The target is a bacterial NIPSNAP domain-containing protein.

Target sequence: MKRIAFALVFLTVQAFAAEPPRMLVEIYHIAPGQHTAFLEAIAKYDEANRMAGLPPRQLYVHSDGASWDFLFIQPAETPPDKTAALNAAWEKLGLPSGADFFLSFRQYIASHEDTFVLGPTTAADFLASRKSKKK

Starting nanobody (VHH), numbered sequentially along the chain: QVQLVESGGGMVQPGGSLRLSCAASGFTFKYRAMSWVRRAPGKGPEWVSVISQKGDSTSYADSVEGRFTISRDNAKNTLYLQMNSLKPEDTALYYCARNHPQNPLGGRDYWGQGTQVTVSS

Co-folded model of the target and the binder:
Amino acid sequence: MKRIAFALVFLTVQAFAAEPPRMLVEIYHIAPGQHTAFLEAIAKYDEANRMAGLPPRQLYVHSDGASWDFLFIQPAETPPDKTAALNAAWEKLGLPSGADFFLSFRQYIASHEDTFVLGPTTAADFLASRKSKKK
Amino acid sequence: QVQLVESGGGMVQPGGSLRLSCAASGFTFKYRAMSWVRRAPGKGPEWVSVISQKGDSTSYADSVEGRFTISRDNAKNTLYLQMNSLKPEDTALYYCARNHPQNPLGGRDYWGQGTQVTVSS
Repeated sequence: MKRIAFALVFLTVQAFAAEPPRMLVEIYHIAPGQHTAFLEAIAKYDEANRMAGLPPRQLYVHSDGASWDFLFIQPAETPPDKTAALNAAWEKLGLPSGADFFLSFRQYIASHEDTFVLGPTTAADFLASRKSKKK
Repeated sequence: QVQLVESGGGMVQPGGSLRLSCAASGFTFKYRAMSWVRRAPGKGPEWVSVISQKGDSTSYADSVEGRFTISRDNAKNTLYLQMNSLKPEDTALYYCARNHPQNPLGGRDYWGQGTQVTVSS
């Protein structure tokens, strides 16, 4: 009885390492006195995200170490089927978009750094994903 | 597949003009803000200009304001940069870039291969 069930467990599907998702990391230093206004502006755009069926921005608030104020991590691309909904949500909420969106934030921001990453992943999973690409 | 293909670069004398074009495909162009970015020899990337989805709002780097004009034709899926009064310091590889729709400062999530602009006497 138990040997038949054990033989079925040895029927394996070939697993292969998935490419880690591409993410955008945004690091902000906020201008003196502008931290609350910046976060209030972000919260309005997060409401537009909710209306479009997108998650709010993933925020990390500095606690110790380096000198940045806020760090955001988000997917490198917005799903293509969500871009129309996001544009409609901005219009409905009366939020600046495009160049006006960027200009509206300049006064809050002392400096920023953007970078693309692959993850989240582990060292083992990342190494496995490289072997799959090499074949 | 997203593609951005720049054209219209070349050699020009100081004070001259060039018009760059960027043909976009593989995404809904009218839903995306677009930028021009340039890379001078031995330098990092420098933002040049940005245009809103509808083309009704634009912004420029101080170094090019008054001389360069960004525009778009959403029916043709094409981005443009009119460059007037060109200076030797405008010599660079010019990239068409698509802005990330959720980045407050217009981070670029896709870049073309670039078109070379050379301004020399």

All structures and effects on binding described here are computed, not measured.

## Mutant 1: N103S

In the nanobody's CDR3, N103 lies against target E26 and hydrogen-bonds to both E26 and D114. Shortening it to serine is predicted to boost binding. S103 keeps the bond to E26 and gives up the one to D114, while binder L105 gains contact with target Y28. The smaller side chain probably lets the loop settle more comfortably, which can be worth more than a hydrogen bond. This mutant becomes the parent, the design on which further mutations are made and against which they are judged.

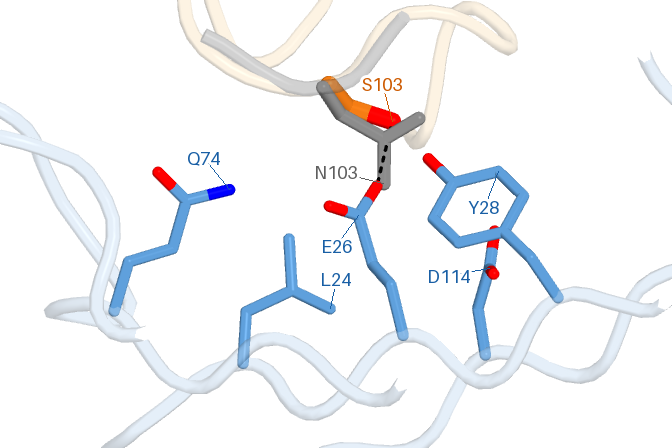
N103S, with the old side chain in gray, the new one in orange, and target residues L24, E26, Y28, Q74 and D114 in blue. These views use one predicted model apiece and draw its polar contacts as dashes; a bond that most other predictions lack is treated as absent in the text.

## Mutant 2: Q102H

Next door, binder Q102 hydrogen-bonds to target N49 through its side chain, and to target R57 and Q74 through its backbone. With histidine here, the modelled interaction gets much weaker. The complex cannot be placed reliably, so there are no new contacts to interpret. A rigid ring may simply fit poorly where glutamine can bend into position.

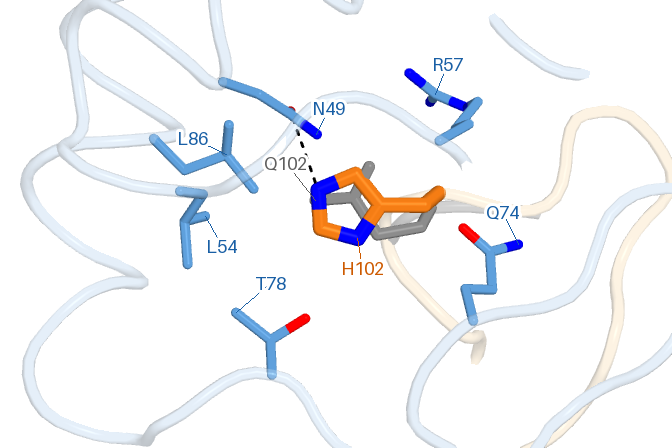
Q102H among target residues N49, R57, Q74 and T78.

## Mutant 3: H100S

H100S removes a CDR3 ring that rests against target L24, Q74 and A76 and hydrogen-bonds to the backbone of P75 and A76. The mutation is predicted to diminish binding. Serine only grazes L24 and A76. Although it too is polar, it seems too short to fill the space or to reach the target's backbone, and H100 stays.

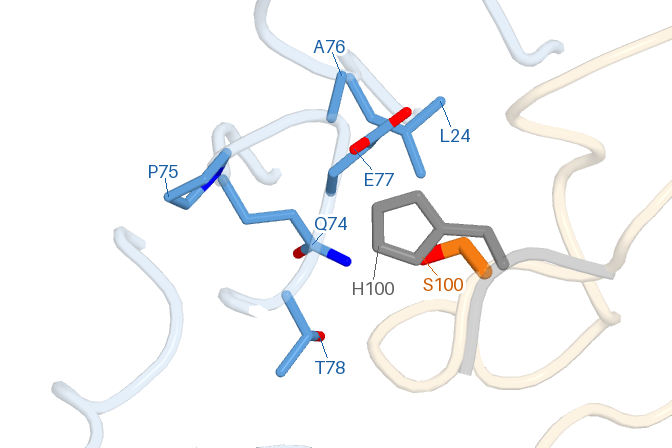
H100S beside target residues L24, Q74, P75 and A76.

## Mutant 4: P104H

P104, in CDR3, nestles among the target's aromatic Y28, F101 and F105. Histidine in its place is predicted to diminish binding sharply. The new ring still meets F101 and F105, trades Y28 for Y45 and hydrogen-bonds to target R57. Elsewhere, some contacts form while binder Q53 and N99 lose theirs with target G98 and F102, respectively. Proline's compact, nonpolar ring and restricted backbone probably matter more than the added bonds.

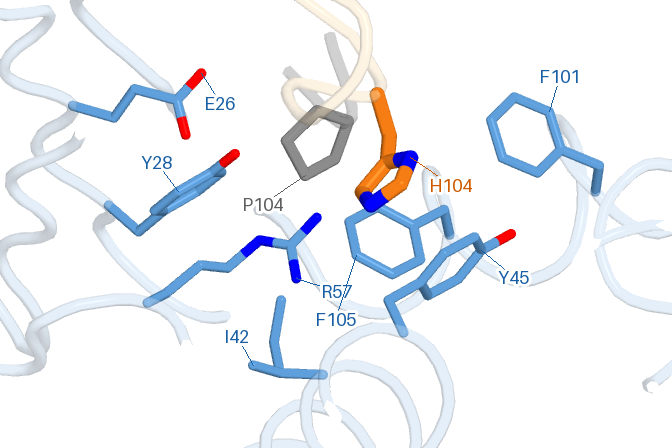
P104H with target residues Y28, Y45, R57, F101 and F105.

## Mutant 5: Y31F

In CDR1, Y31 lies along target T83, A84 and N87, and its backbone hydrogen-bonds to N87. Y31F removes only the hydroxyl, and the modelled interaction is essentially unchanged. Phenylalanine keeps the backbone bond and the packing with T83 and A84, though not with N87. The hydroxyl appears dispensable, but with no clear gain the parent retains tyrosine.

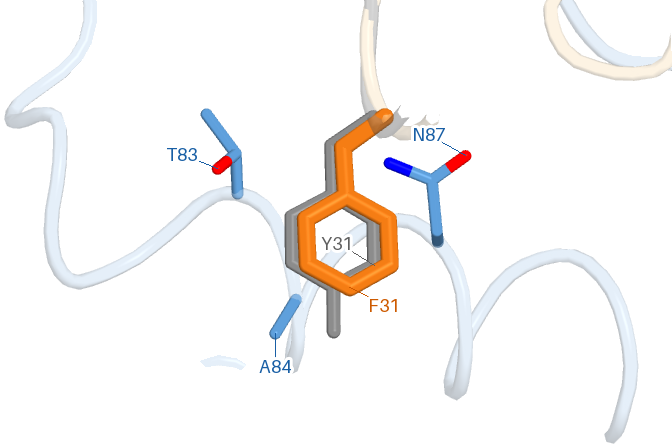
Y31F next to target residues T83, A84 and N87.

## Mutant 6: S59Y

S59, in CDR2, makes only glancing contact with target L103. Replacing it with tyrosine is predicted to boost binding. The ring lies against A99 and L103 on a target helix, and the side chain hydrogen-bonds to D100. Binder S52 also gains a bond to the backbone of A99, and binder A33 and Q102 meet target G98 and L86, respectively. Tyrosine seems to span a gap that serine leaves open. S59Y joins N103S in the parent.

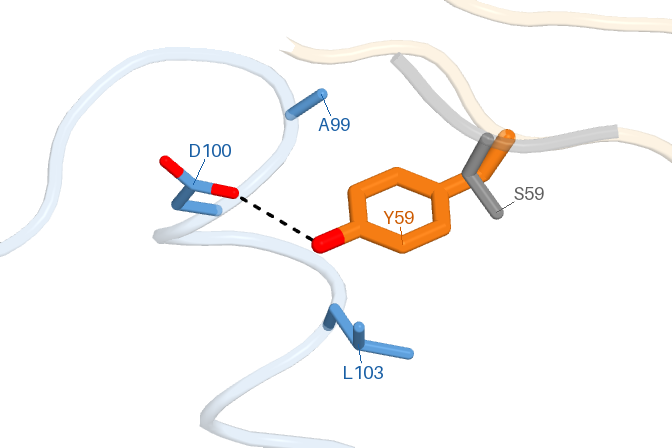
S59Y alongside target residues A99, D100 and L103.

## Mutant 7: S103Y

S103Y puts a large aromatic ring in place of the CDR3 serine that hydrogen-bonds to target E26. The modelled interaction becomes far weaker. Tyrosine touches target L24, E26, R57 and Q74, but the bond to E26 is gone, and binder H100 loses its own contact with L24. The likely problem is crowding: a bulky residue can make contacts while pushing its neighbors out of theirs.

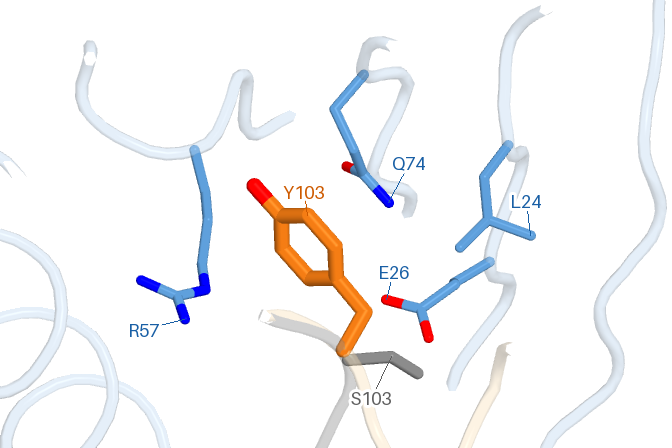
S103Y among target residues L24, E26, R57 and Q74.

## Mutant 8: Y59M

The parent's Y59 covers target A99 and L103 and hydrogen-bonds to D100. Exchanging it for methionine is predicted to diminish binding. M59 reaches target L103 and R106 but loses A99 and D100, and the bond from binder S52 to the A99 backbone disappears. Hydrophobic bulk alone apparently cannot replace a flat ring with a polar tip.

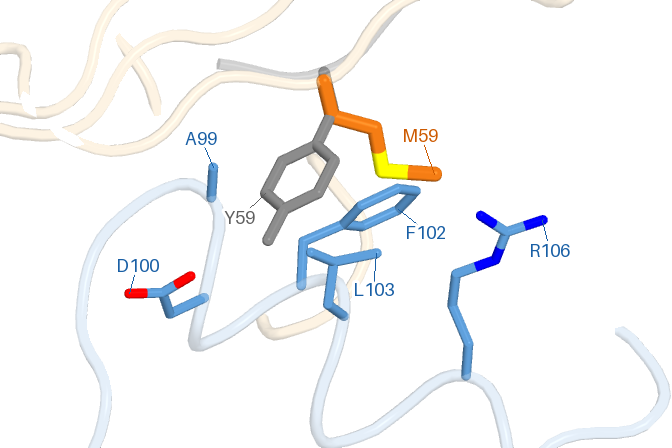
Y59M with target residues A99, D100, L103 and R106.

## Mutant 9: S103F

Here phenylalanine replaces binder S103, removing the hydroxyl that bonds to target E26. This is predicted to diminish binding greatly. The ring presses against target L24, E26, F72 and Q74 but offers the acidic group no hydrogen bond. Over in CDR2, S52 and Y59 lose their bonds to the target, suggesting that bulk at 103 disturbs how the whole nanobody sits.

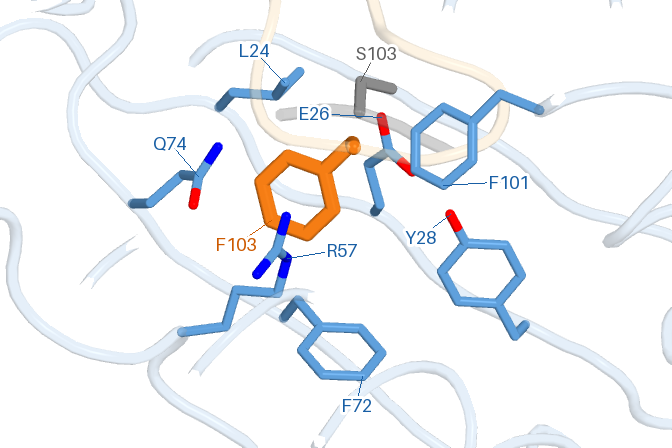
S103F surrounded by target residues L24, E26, F72 and Q74.

## Mutant 10: G106H

G106H adds a side chain to a CDR3 glycine that just brushes target F102. Predicted binding stays about level. Histidine finds no lasting partner on the target. Binder Q102 gains a hydrogen bond to target R57, while binder A33 and N99 lose contact with F102 and Q53 loses a bond. These shifts may roughly cancel, and the parent keeps glycine.

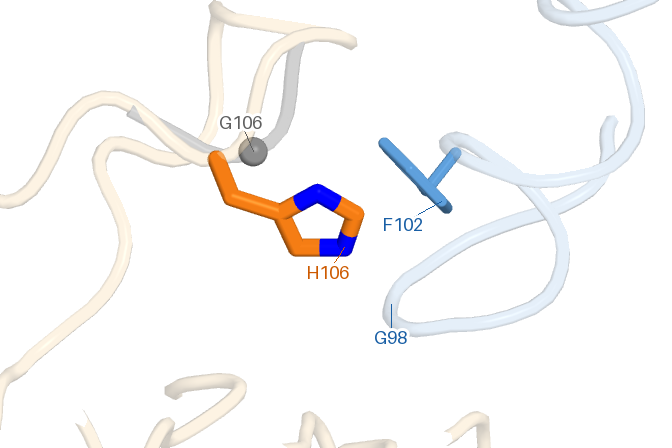
G106H near target residues G98 and F102.

## Mutant 11: Q102L

In the current parent, the side chain of Q102 hydrogen-bonds to target N49 and T78 and leans on L86. When leucine takes its place, the modelled interaction gets weaker. L102 fits against target R57, Q74 and L86 and keeps its backbone bond to R57, but the bonds to N49, T78 and Q74 are lost. Together with Q102H, this suggests that the site favors glutamine's combination of flexibility and a polar amide.

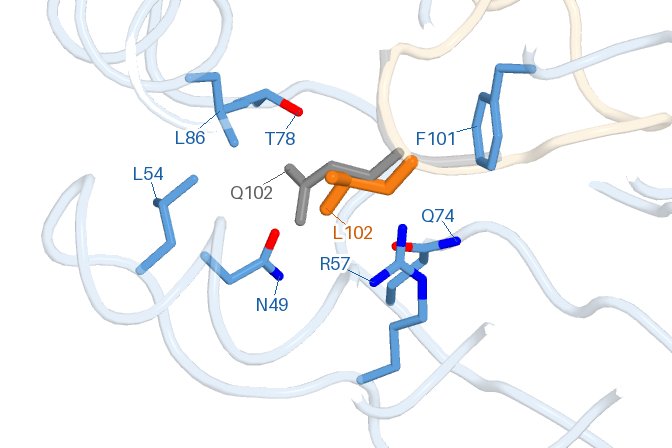
Q102L amid target residues N49, R57, Q74, T78 and L86.

## Mutant 12: R98N

At the base of CDR3, R98 forms a salt bridge with target E77. Asparagine, which is shorter and uncharged, is predicted to diminish binding severely. No trustworthy arrangement of the complex emerges. Loss of the charge pair is the natural explanation, although arginine might also help support the loop.

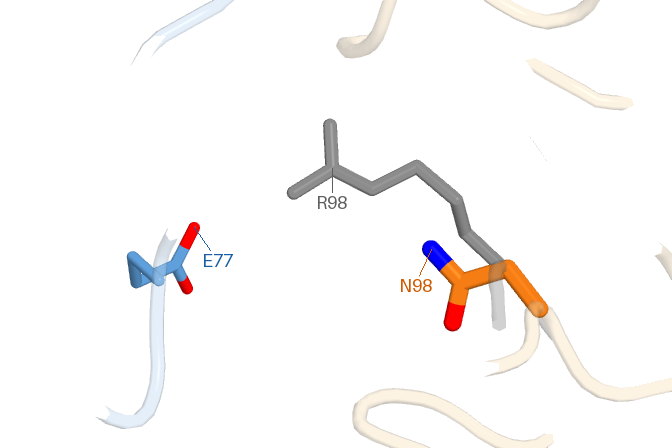
R98N and target residue E77.

## Mutant 13: L105D

L105D introduces a negative charge where the CDR3 leucine contacts target E26, Y28, H112 and D114. The modelled interaction holds about steady. Aspartate stays against Y28 and H112 and adds a hydrogen bond to H112, but it sits close to the like charges of E26 and D114. The new bond may offset that repulsion. The mutation is not carried forward.

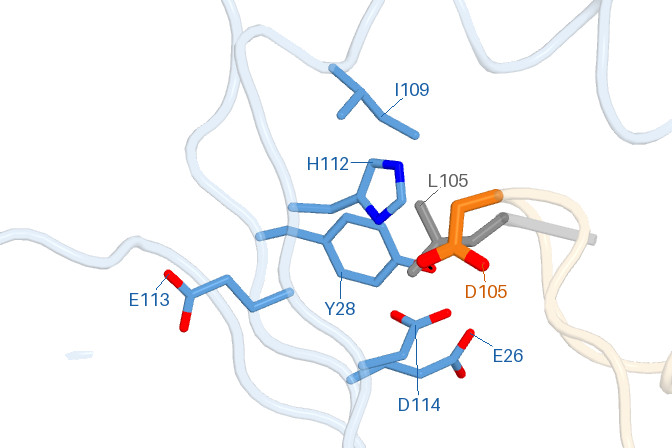
L105D beside target residues E26, Y28, H112 and D114.

## Mutant 14: P104F

Binder P104 now rests on target F101 and F105, and P104F sets another aromatic ring beside them. The change is predicted to diminish binding. Phenylalanine keeps those partners and also reaches target I42, Y45 and R57, yet binder S52 and Q53 lose their bonds to the target backbone. As with histidine, a larger ring probably shifts the fit, though a nonpolar one may suit these surroundings better.

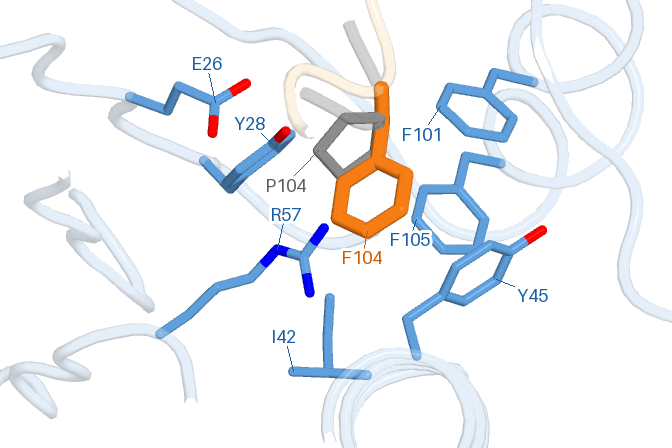
P104F among target residues I42, Y45, R57, F101 and F105.

## Mutant 15: Q53L

Q53, in CDR2, hydrogen-bonds to target N87 and to the backbone of G98. Swapping it for leucine makes the modelled interaction weaker. Leucine merely skims those residues, binder S52 loses its bond to target A99, and binder P101 loses contact with target L86. Since leucine is similar in size, the missing amide is the likely cause.

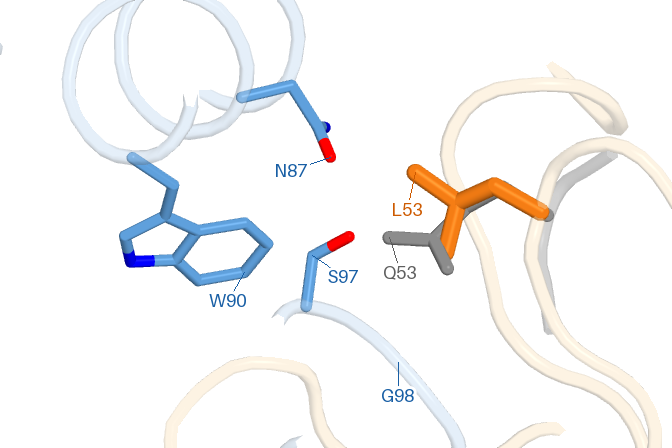
Q53L with target residues N87, W90, S97 and G98.

## Mutant 16: Q53P

Q53P replaces the same glutamine, the link to target N87 and G98, with proline. The modelled interaction gets far weaker. Proline makes only faint contact with target S97 and G98, and neighboring binder S52 again loses its bond. The contacts alone do not explain why this costs more than leucine; proline's constrained backbone may distort CDR2.

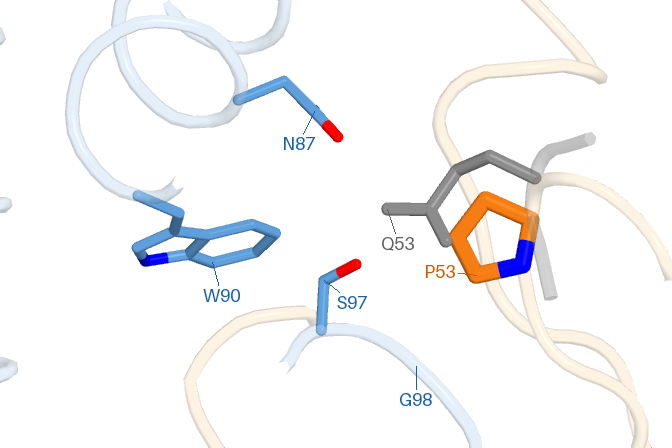
Q53P near target residues N87, S97 and G98.

## Mutant 17: G107A

G107, in CDR3, is only marginally in contact with target D114. Adding a methyl group through G107A is predicted to boost binding. Alanine rests against target L24, and binder Q102 gains packing with target T78. The methyl probably fills a small hydrophobic space, and it may also reduce the loop's flexibility. G107A enters the parent alongside N103S and S59Y.

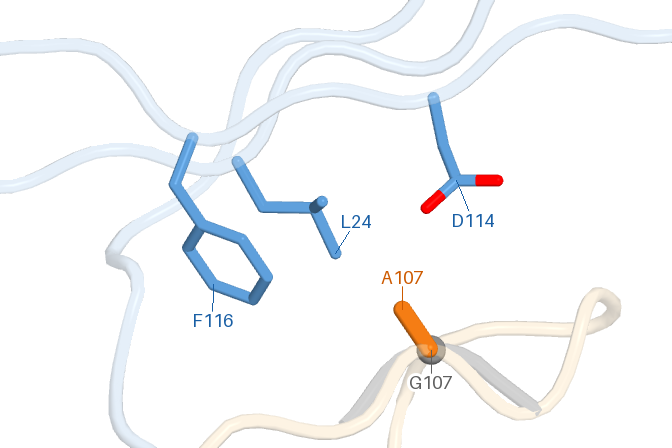
G107A next to target residues L24, D114 and F116.

## Mutant 18: S103R

Binder S103 hydrogen-bonds to target E26, and S103R brings a long, positively charged side chain to this acidic spot. It is predicted to diminish binding by a wide margin. Arginine does form salt bridges with target E26 and D114 and touches L24, but binder A33, S52 and Q53 all lose contacts with the target. As with the aromatic residues, size seems to be the obstacle, even when the charges match.

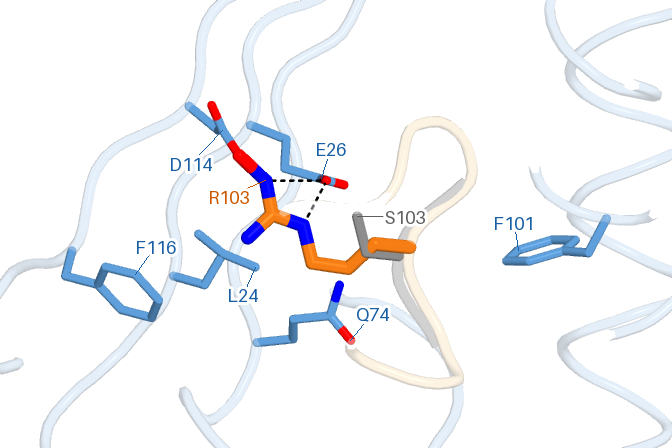
S103R among target residues L24, E26, Q74 and D114.

## The final design and what the target favors

The best design is N103S+S59Y+G107A, whose modelled interaction is much stronger than that of the starting nanobody and whose interface is predicted with confidence.

Final sequence: QVQLVESGGGMVQPGGSLRLSCAASGFTFKYRAMSWVRRAPGKGPEWVSVISQKGDSTYYADSVEGRFTISRDNAKNTLYLQMNSLKPEDTALYYCARNHPQSPLGARDYWGQGTQVTVSS

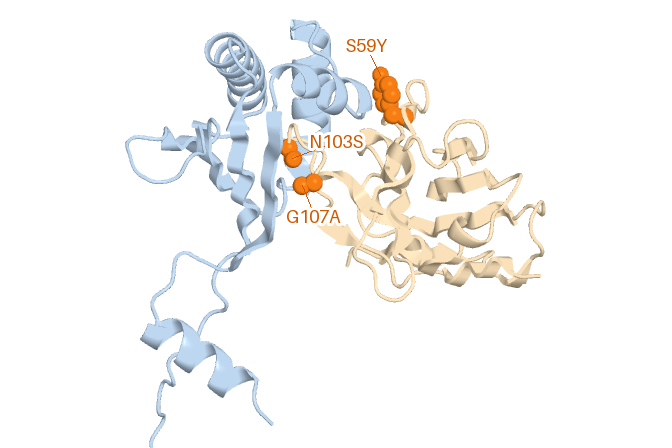
The whole final complex, with the target in pale blue, the binder in pale orange and the side chains of N103S+S59Y+G107A as orange spheres.

The predictions favor a binder whose CDR3 carries much of the interface. They call for arginine at 98 to pair with target E77, histidine at 100 to reach the target backbone at P75 and A76, and glutamine at 102 to bond with target N49 and T78. Position 103 does best with a small polar serine facing target E26, 104 with proline against target F101 and F105, and 107 with alanine against target L24.

In CDR2, the models prefer side chains that can hydrogen-bond: glutamine at 53 for target N87 and G98, and tyrosine at 59, which bonds to target D100 while covering A99 and L103. Binder positions 31, 105 and 106 look more tolerant, though each is judged on a single substitution.

The changes to avoid are bulk at 103, larger rings at 104, histidine at 102, proline at 53, and loss of the polar contacts made by 53, 59, 98, 100 and 102. On this target, a new contact tends to boost predicted binding only when the rest of the interface stays in place.